The nanobody covered a patch on a helix-turn-helix protein from Paenibacillaceae where two helices ran into their adjoining loops. This surface combined aliphatic side chains and a tryptophan with polar side chains and backbone groups available for hydrogen bonding.

Target sequence: MKKWDDFINEMEPERRKEAQIIQAKARMVSELIHIRETLGWTQQQLADAAGMKQPAIARFEGGTTAPSIETIIRIALALNVQIRFVGSTAGLEEAASFEEEVFV

Starting nanobody sequence: QVQLVESGGGLVQAGGTLKLSCAASGSTSSIHSMAWYRQAPGKQRELVASILSNGTPVYADSVKGRFTISKDNAENTLYLRMNSLKPEDTAVYYCKAVIFRGGLSYNYWGQGTQVTVSS

The predicted pose of the binder on its target:
Amino acid sequence: MKKWDDFINEMEPERRKEAQIIQAKARMVSELIHIRETLGWTQQQLADAAGMKQPAIARFEGGTTAPSIETIIRIALALNVQIRFVGSTAGLEEAASFEEEVFV
Amino acid sequence: QVQLVESGGGLVQAGGTLKLSCAASGSTSSIHSMAWYRQAPGKQRELVASILSNGTPVYADSVKGRFTISKDNAENTLYLRMNSLKPEDTAVYYCKAVIFRGGLSYNYWGQGTQVTVSS
């Protein structure tokens, strides 16, 4: 419905950007959770691999607040995956995803 | 795209040692991690040990200090050395390989090898 777009005003750009940031971090967290679960690892096992306490992994996965980029990178390194930034010219199948290669 | 074949299972007395092997073929350079799982009668399949392509190992608490996971990258073969075996270790042991690509995960399993530990 076009009426929903009409309610989004001049304040919309800042709130839209904040929502996009939160959503992007949530997707990264969800992908890292999926990787941990696919490996069959417990949160404790991931915590040990990342040099973190298990409650910190639980908070990271719980998603009530957006984690720092350092935390995301630390967990990705422990899972031996990397975060890649993909330009628009790369096409859809090259959208950002986690891979086995270590993030450099 | 990955085929896995386990071997090395058998009957062994409690306190004994056994070495399992899992030969991987196909698209092995893309493998992110390999693992050993086991399933005892009437139980769910459980992770025993995993190893990432960078060599990082992870063990279930029940096998720490007794089992060692390793991989020979030149032969594309995963190993599980099992020491101090207990009757509770009796299960079918399965090899698993995981590839992550394009936001998707691909899981490959072997047929399994039986390990029986007599008391």

All structures and changes in binding described here were computed, not measured. Residues were numbered sequentially along each chain, without an antibody numbering scheme, and each substitution was made in the current lead, the best binder up to that point.

In trial 1, with K96H in place, the binder was predicted to underperform the starting design by a wide margin. Lys96, in CDR3, had donated a hydrogen bond to the backbone of target Thr38, whereas the variant could not be placed reliably on the target. Histidine is shorter and usually uncharged, and probably could not reproduce that bond.

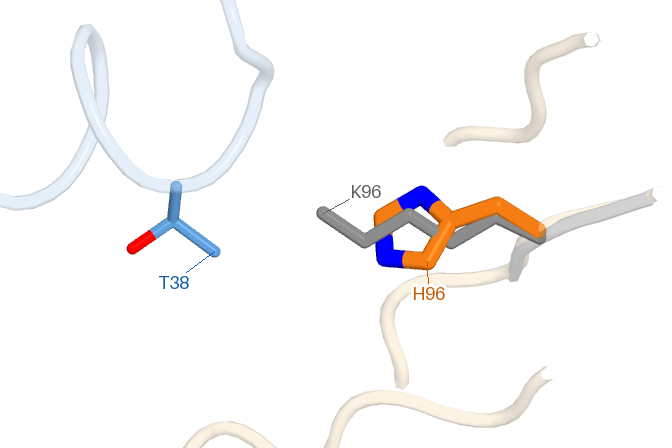
K96H overlaid on the earlier pose beside target Thr38, with the old side chain gray, the new one orange and the target blue. Dashes in these pictures mark polar contacts in a single prediction; some don't hold up in repeat predictions, and the text doesn't count them.

For the S33A variant in trial 2, the predicted strength of binding grew, and it became the current lead. Both serine and alanine at this CDR1 position only grazed target Leu39, but neighboring contacts shifted. Binder Leu52 traded packing against target Asn80 for Leu39, while binder His32 did the reverse and lost its hydrogen bond to the Asn80 backbone. Removing a hydroxyl beside a leucine may have favored this arrangement.

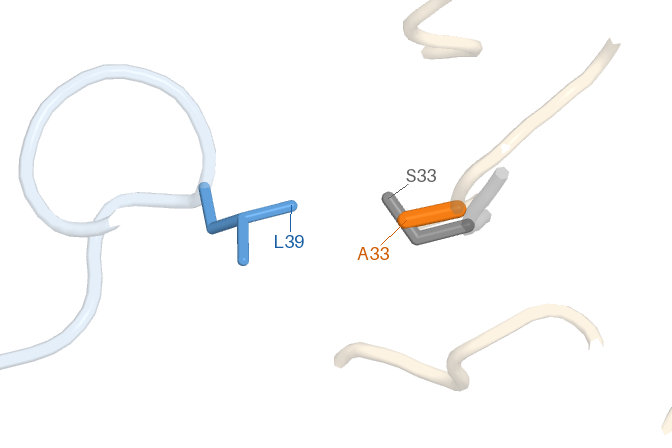
S33A beside target Leu39.

With G102R present in trial 3, the binder's modelled hold on the target stayed about the same, and the substitution was not kept. Neither glycine nor arginine at this CDR3 position made a lasting contact, so the added charge apparently found no partner.

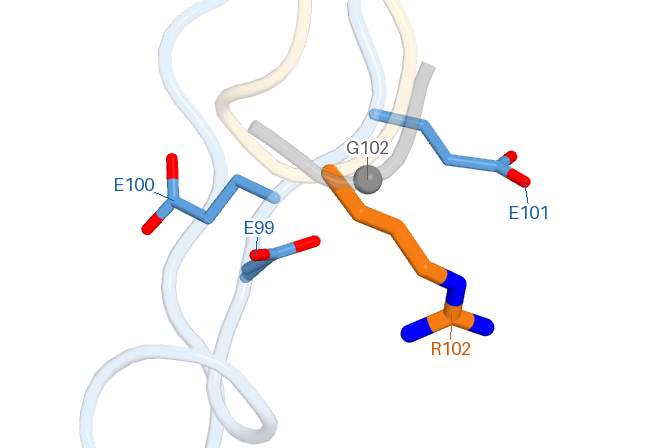
G102R near target Glu99, Glu100 and Glu101, with the old binder overlaid on the new pose.

In trial 4, L52M was predicted to make a far looser binder than the current lead. Leu52, in CDR2, had rested against target Leu39, Trp41 and Leu79. Methionine retained the last two but exchanged Leu39 for the polar Asn80, suggesting that its unbranched chain fitted this hydrophobic cluster less well.

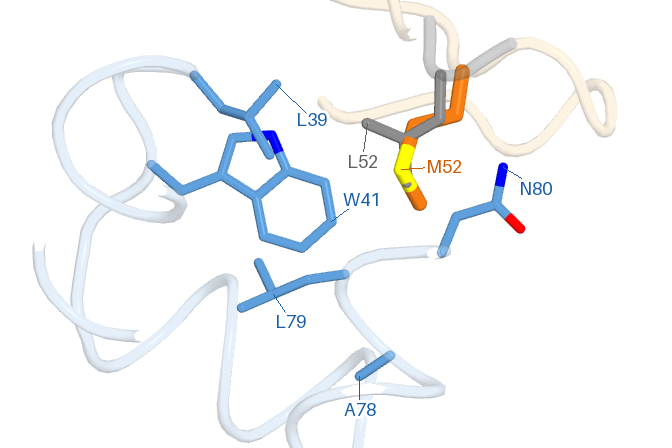
L52M with target Leu39, Trp41, Ala78, Leu79 and Asn80.

Once S50T was introduced in trial 5, the computed interaction weakened sharply. Ser50, in CDR2, had formed a hydrogen bond with target Trp41, and the variant had no well-defined binding position. Threonine retains a hydroxyl, but its extra methyl group may have prevented the geometry that the bond required.

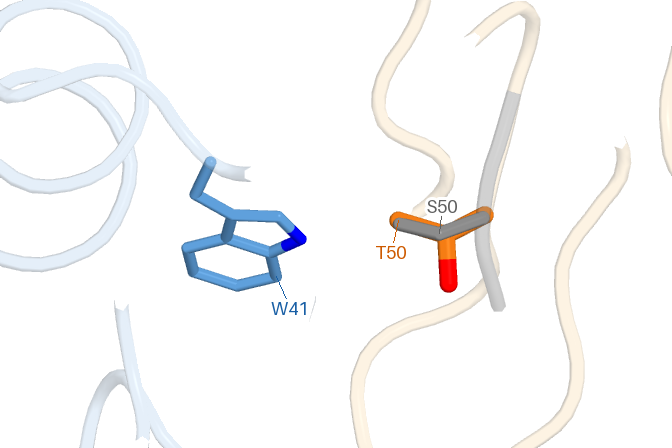
S50T overlaid on the earlier pose beside target Trp41.

In trial 6, the binder carrying F100H fell far short of the current lead in predicted binding. Both rings at this CDR3 position lay against target Ile35 and Thr38, and binder Leu52 gained contact with target Asn80. The contacts alone did not explain the loss, although a smaller, more polar ring would plausibly be a poorer partner for isoleucine.

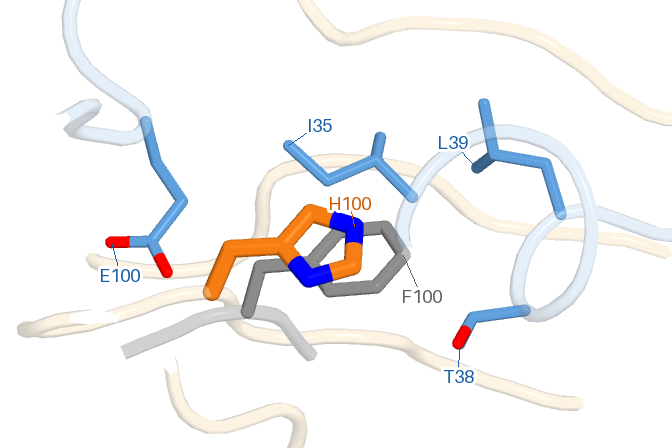
F100H with target Ile35, Thr38, Leu39 and Glu100.

For the N54L variant in trial 7, computed binding strength shrank. Asn54, in CDR2, had both packed against target Asn80 and formed a hydrogen bond with it. Leucine only brushed target Asn80 and Phe103, and its lack of a hydrogen-bonding side chain probably accounted for the decline.

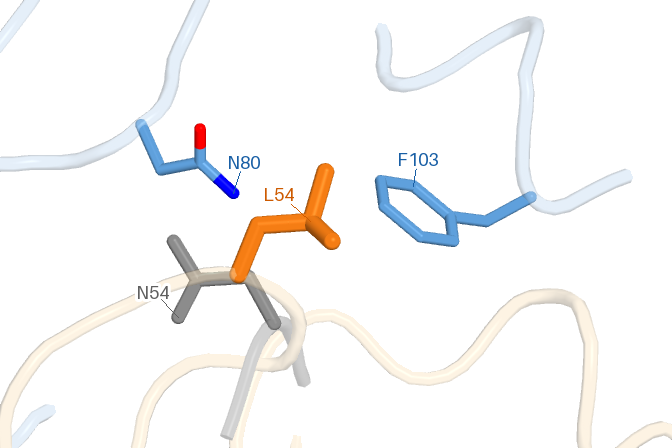
N54L with target Asn80 and Phe103.

With S50G present in trial 8, the binder's hold was expected to loosen greatly. Glycine removed the hydroxyl that had bonded to target Trp41, and no dependable model of the complex emerged. Together with the threonine result, this suggested that the position needed a hydroxyl on a very small side chain.

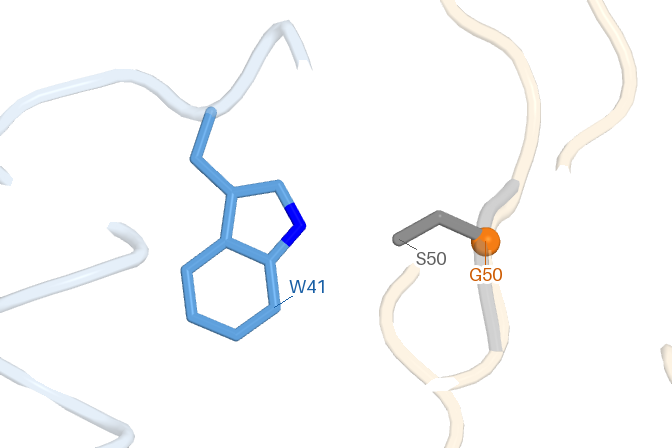
S50G overlaid on the earlier pose beside target Trp41.

In trial 9, L52V gave a much looser binder in the prediction. Valine kept target Trp41 and picked up Asn80, but lost Leu39 and Leu79. Nearby, binder Ser53 bonded to Asn80 through its backbone instead of its side chain, and binder Asn54 stopped packing there. Valine was probably too short to span the hydrophobic cluster.

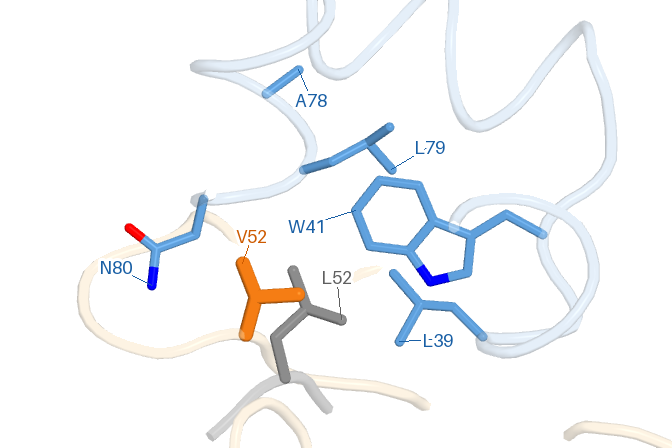
L52V with target Leu39, Trp41, Ala78, Leu79 and Asn80.

Once F100S was introduced in trial 10, the modelled interaction weakened severely. The ring that had covered target Ile35 and Thr38 was gone, and the binder's placement became uncertain. As with histidine, the result pointed to a need for a large nonpolar surface against this helix.

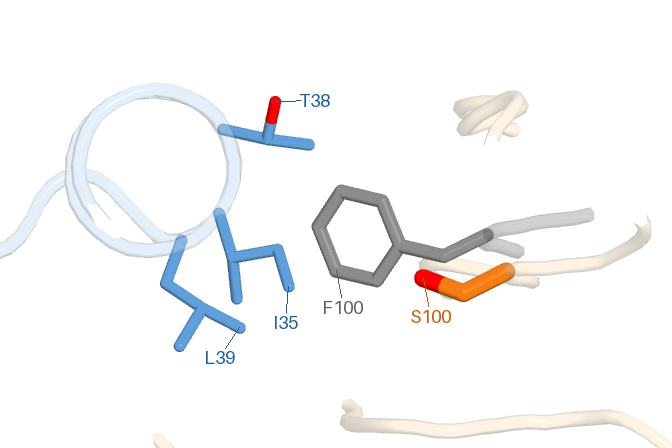
F100S with target Ile35, Thr38 and Leu39.

In trial 11, with A33V in place, the binder was predicted to perform far below the current lead. Valine packed against target Leu39, which alanine had only grazed, and binder Leu52 added contact with target Asn80. These gains did not account for the outcome, though the branched side chain may have crowded the interface.

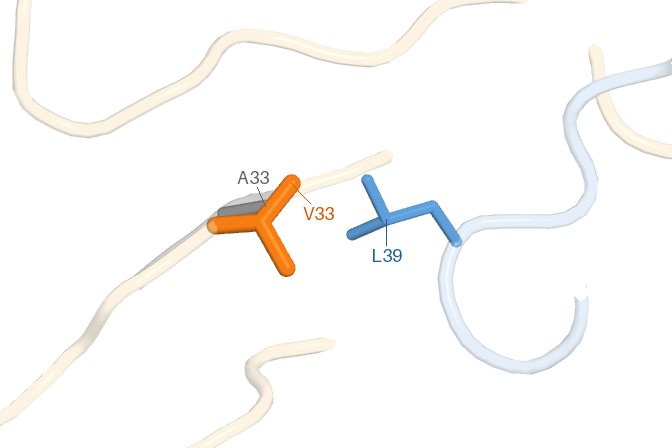
A33V beside target Leu39.

For the A33R variant in trial 12, predicted binding strength dropped steeply. A long, charged side chain replaced the methyl group next to target Leu39, and no reliable binding arrangement was found. Both enlargements of Ala33 were thus consistent with a tight space.

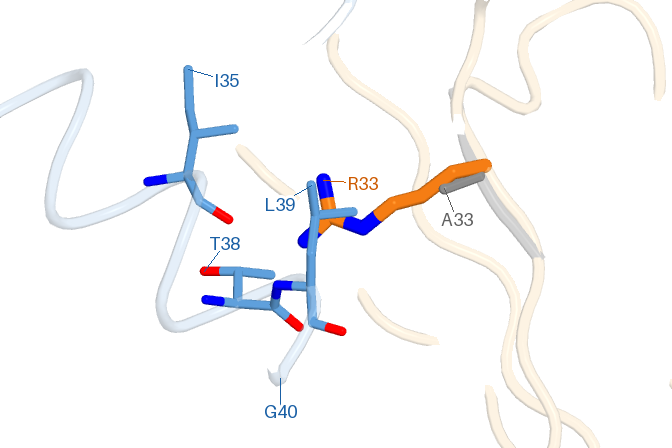
A33R overlaid on the earlier pose with target Ile35, Thr38, Leu39 and Gly40.

With G102M present in trial 13, the binder's computed hold was essentially unchanged, and glycine was retained. Where glycine had lacked a stable partner, Met102 formed a backbone-to-backbone hydrogen bond with target Glu101, and binder Leu52 gained packing against target Asn80. These additions evidently brought little net benefit.

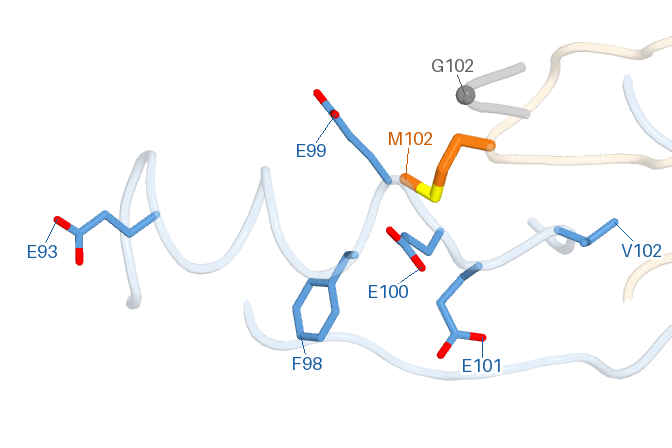
G102M with target Glu93, Phe98, Glu99, Glu100, Glu101 and Val102.

In trial 14, G103A was predicted to make the binder neither appreciably tighter nor looser, and was not carried forward. This CDR3 position exchanged a glancing contact with target Glu31 for an equally slight one with target His34, suggesting that it lay at the margin of the interface.

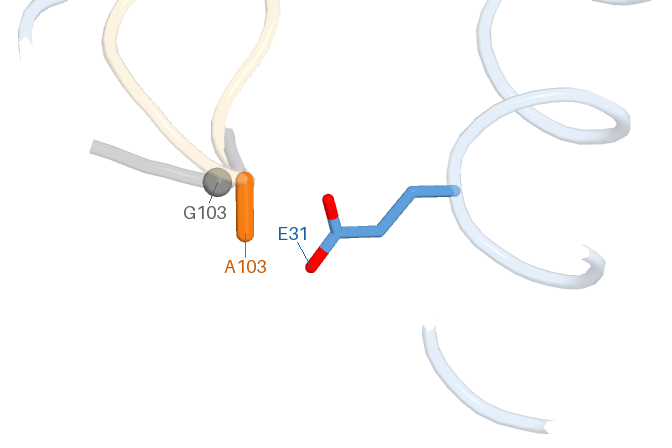
G103A beside target Glu31.

Once S105H was introduced in trial 15, the predicted interaction strengthened, and the substitution joined S33A in the current lead. Ser105, in CDR3, had offered a hydrogen bond to target His34. Histidine kept that bond, added one to target Thr38, and packed against His34, Ile35 and Thr38. Its ring probably helped by combining polar bonding with broader coverage of the helix.

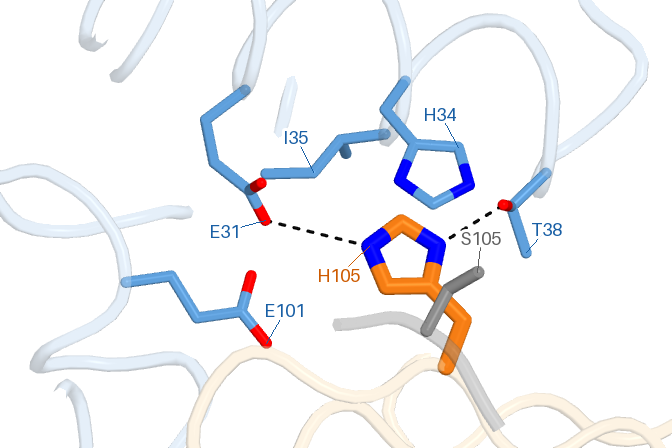
S105H with target Glu31, His34, Ile35, Thr38 and Glu101.

In trial 16, with P57T in place, the binder outperformed the current lead in the prediction and replaced it. Neither proline nor threonine at this CDR2 position engaged the target consistently, and binder His105 lost its hydrogen bond to target His34. The contacts did not explain the gain, though a change in local backbone flexibility was possible.

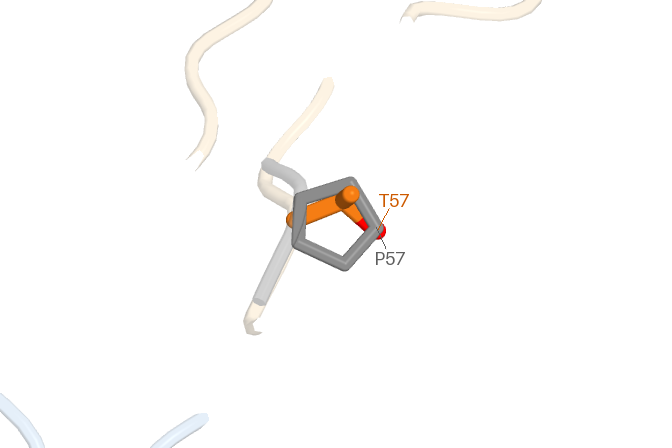
P57T, with no target residue close enough to be drawn.

For the H32K variant in trial 17, modelled binding strength declined, and histidine was retained. His32, in CDR1, had formed a hydrogen bond with the backbone of target Leu79 and rested against target Asn80. Lysine sustained neither contact, perhaps because its flexible chain could not settle where the compact ring had.

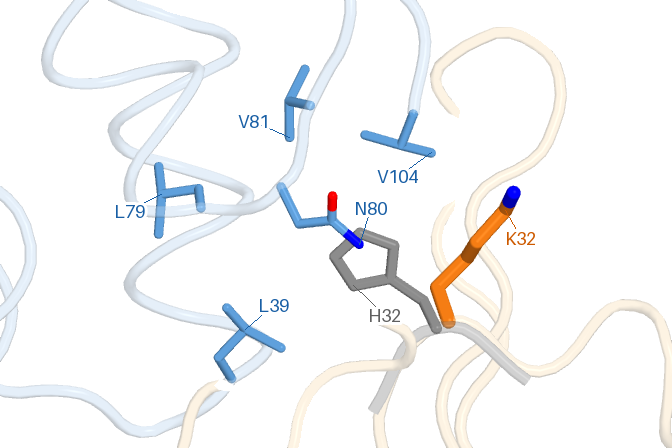
H32K with target Leu39, Leu79, Asn80, Val81 and Val104.

The best design overall was S33A+S105H+P57T. It was predicted to bind far better than the starting nanobody, and its interface was modelled with confidence.

Final nanobody sequence: QVQLVESGGGLVQAGGTLKLSCAASGSTSSIHAMAWYRQAPGKQRELVASILSNGTTVYADSVKGRFTISKDNAENTLYLRMNSLKPEDTAVYYCKAVIFRGGLHYNYWGQGTQVTVSS

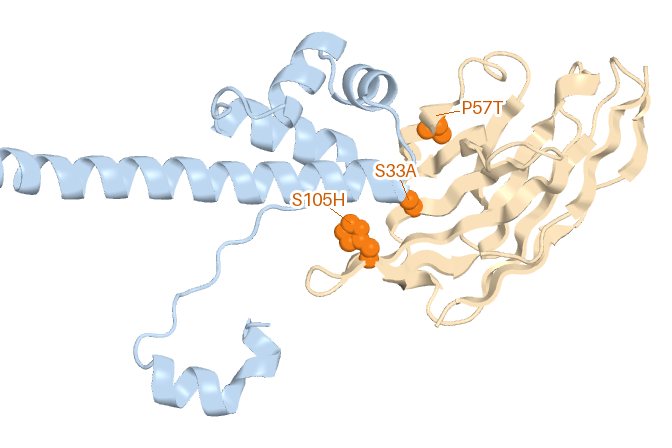
The final complex, with the target pale blue, the binder pale orange and the side chains that differ from the start shown as orange spheres.

Overall, the predictions favored a binder with closely fitted hydrophobic side chains: leucine at position 52 against target Leu39, Trp41 and Leu79, and phenylalanine at 100 against target Ile35, Thr38 and Leu39. Around these, they favored specific polar residues, with binder Ser50 bonded to target Trp41, binder Lys96 and His32 bonded to the backbones of target Thr38 and Leu79 respectively, and binder Asn54 beside target Asn80. Binder Tyr37, Ser53, Val58, Tyr59 and Val98 also made contacts but were not varied.

Predicted gains came from a small nonpolar alanine at binder position 33, a histidine able to pack and hydrogen-bond at 105, and a threonine without steady target contact at 57, while the substitutions at 102 and 103 made little difference. The predictions argued against enlarging Ala33, reshaping Leu52, making Phe100 smaller and more polar, or replacing the polar contact residues with side chains of different reach or shape, even chemically similar ones.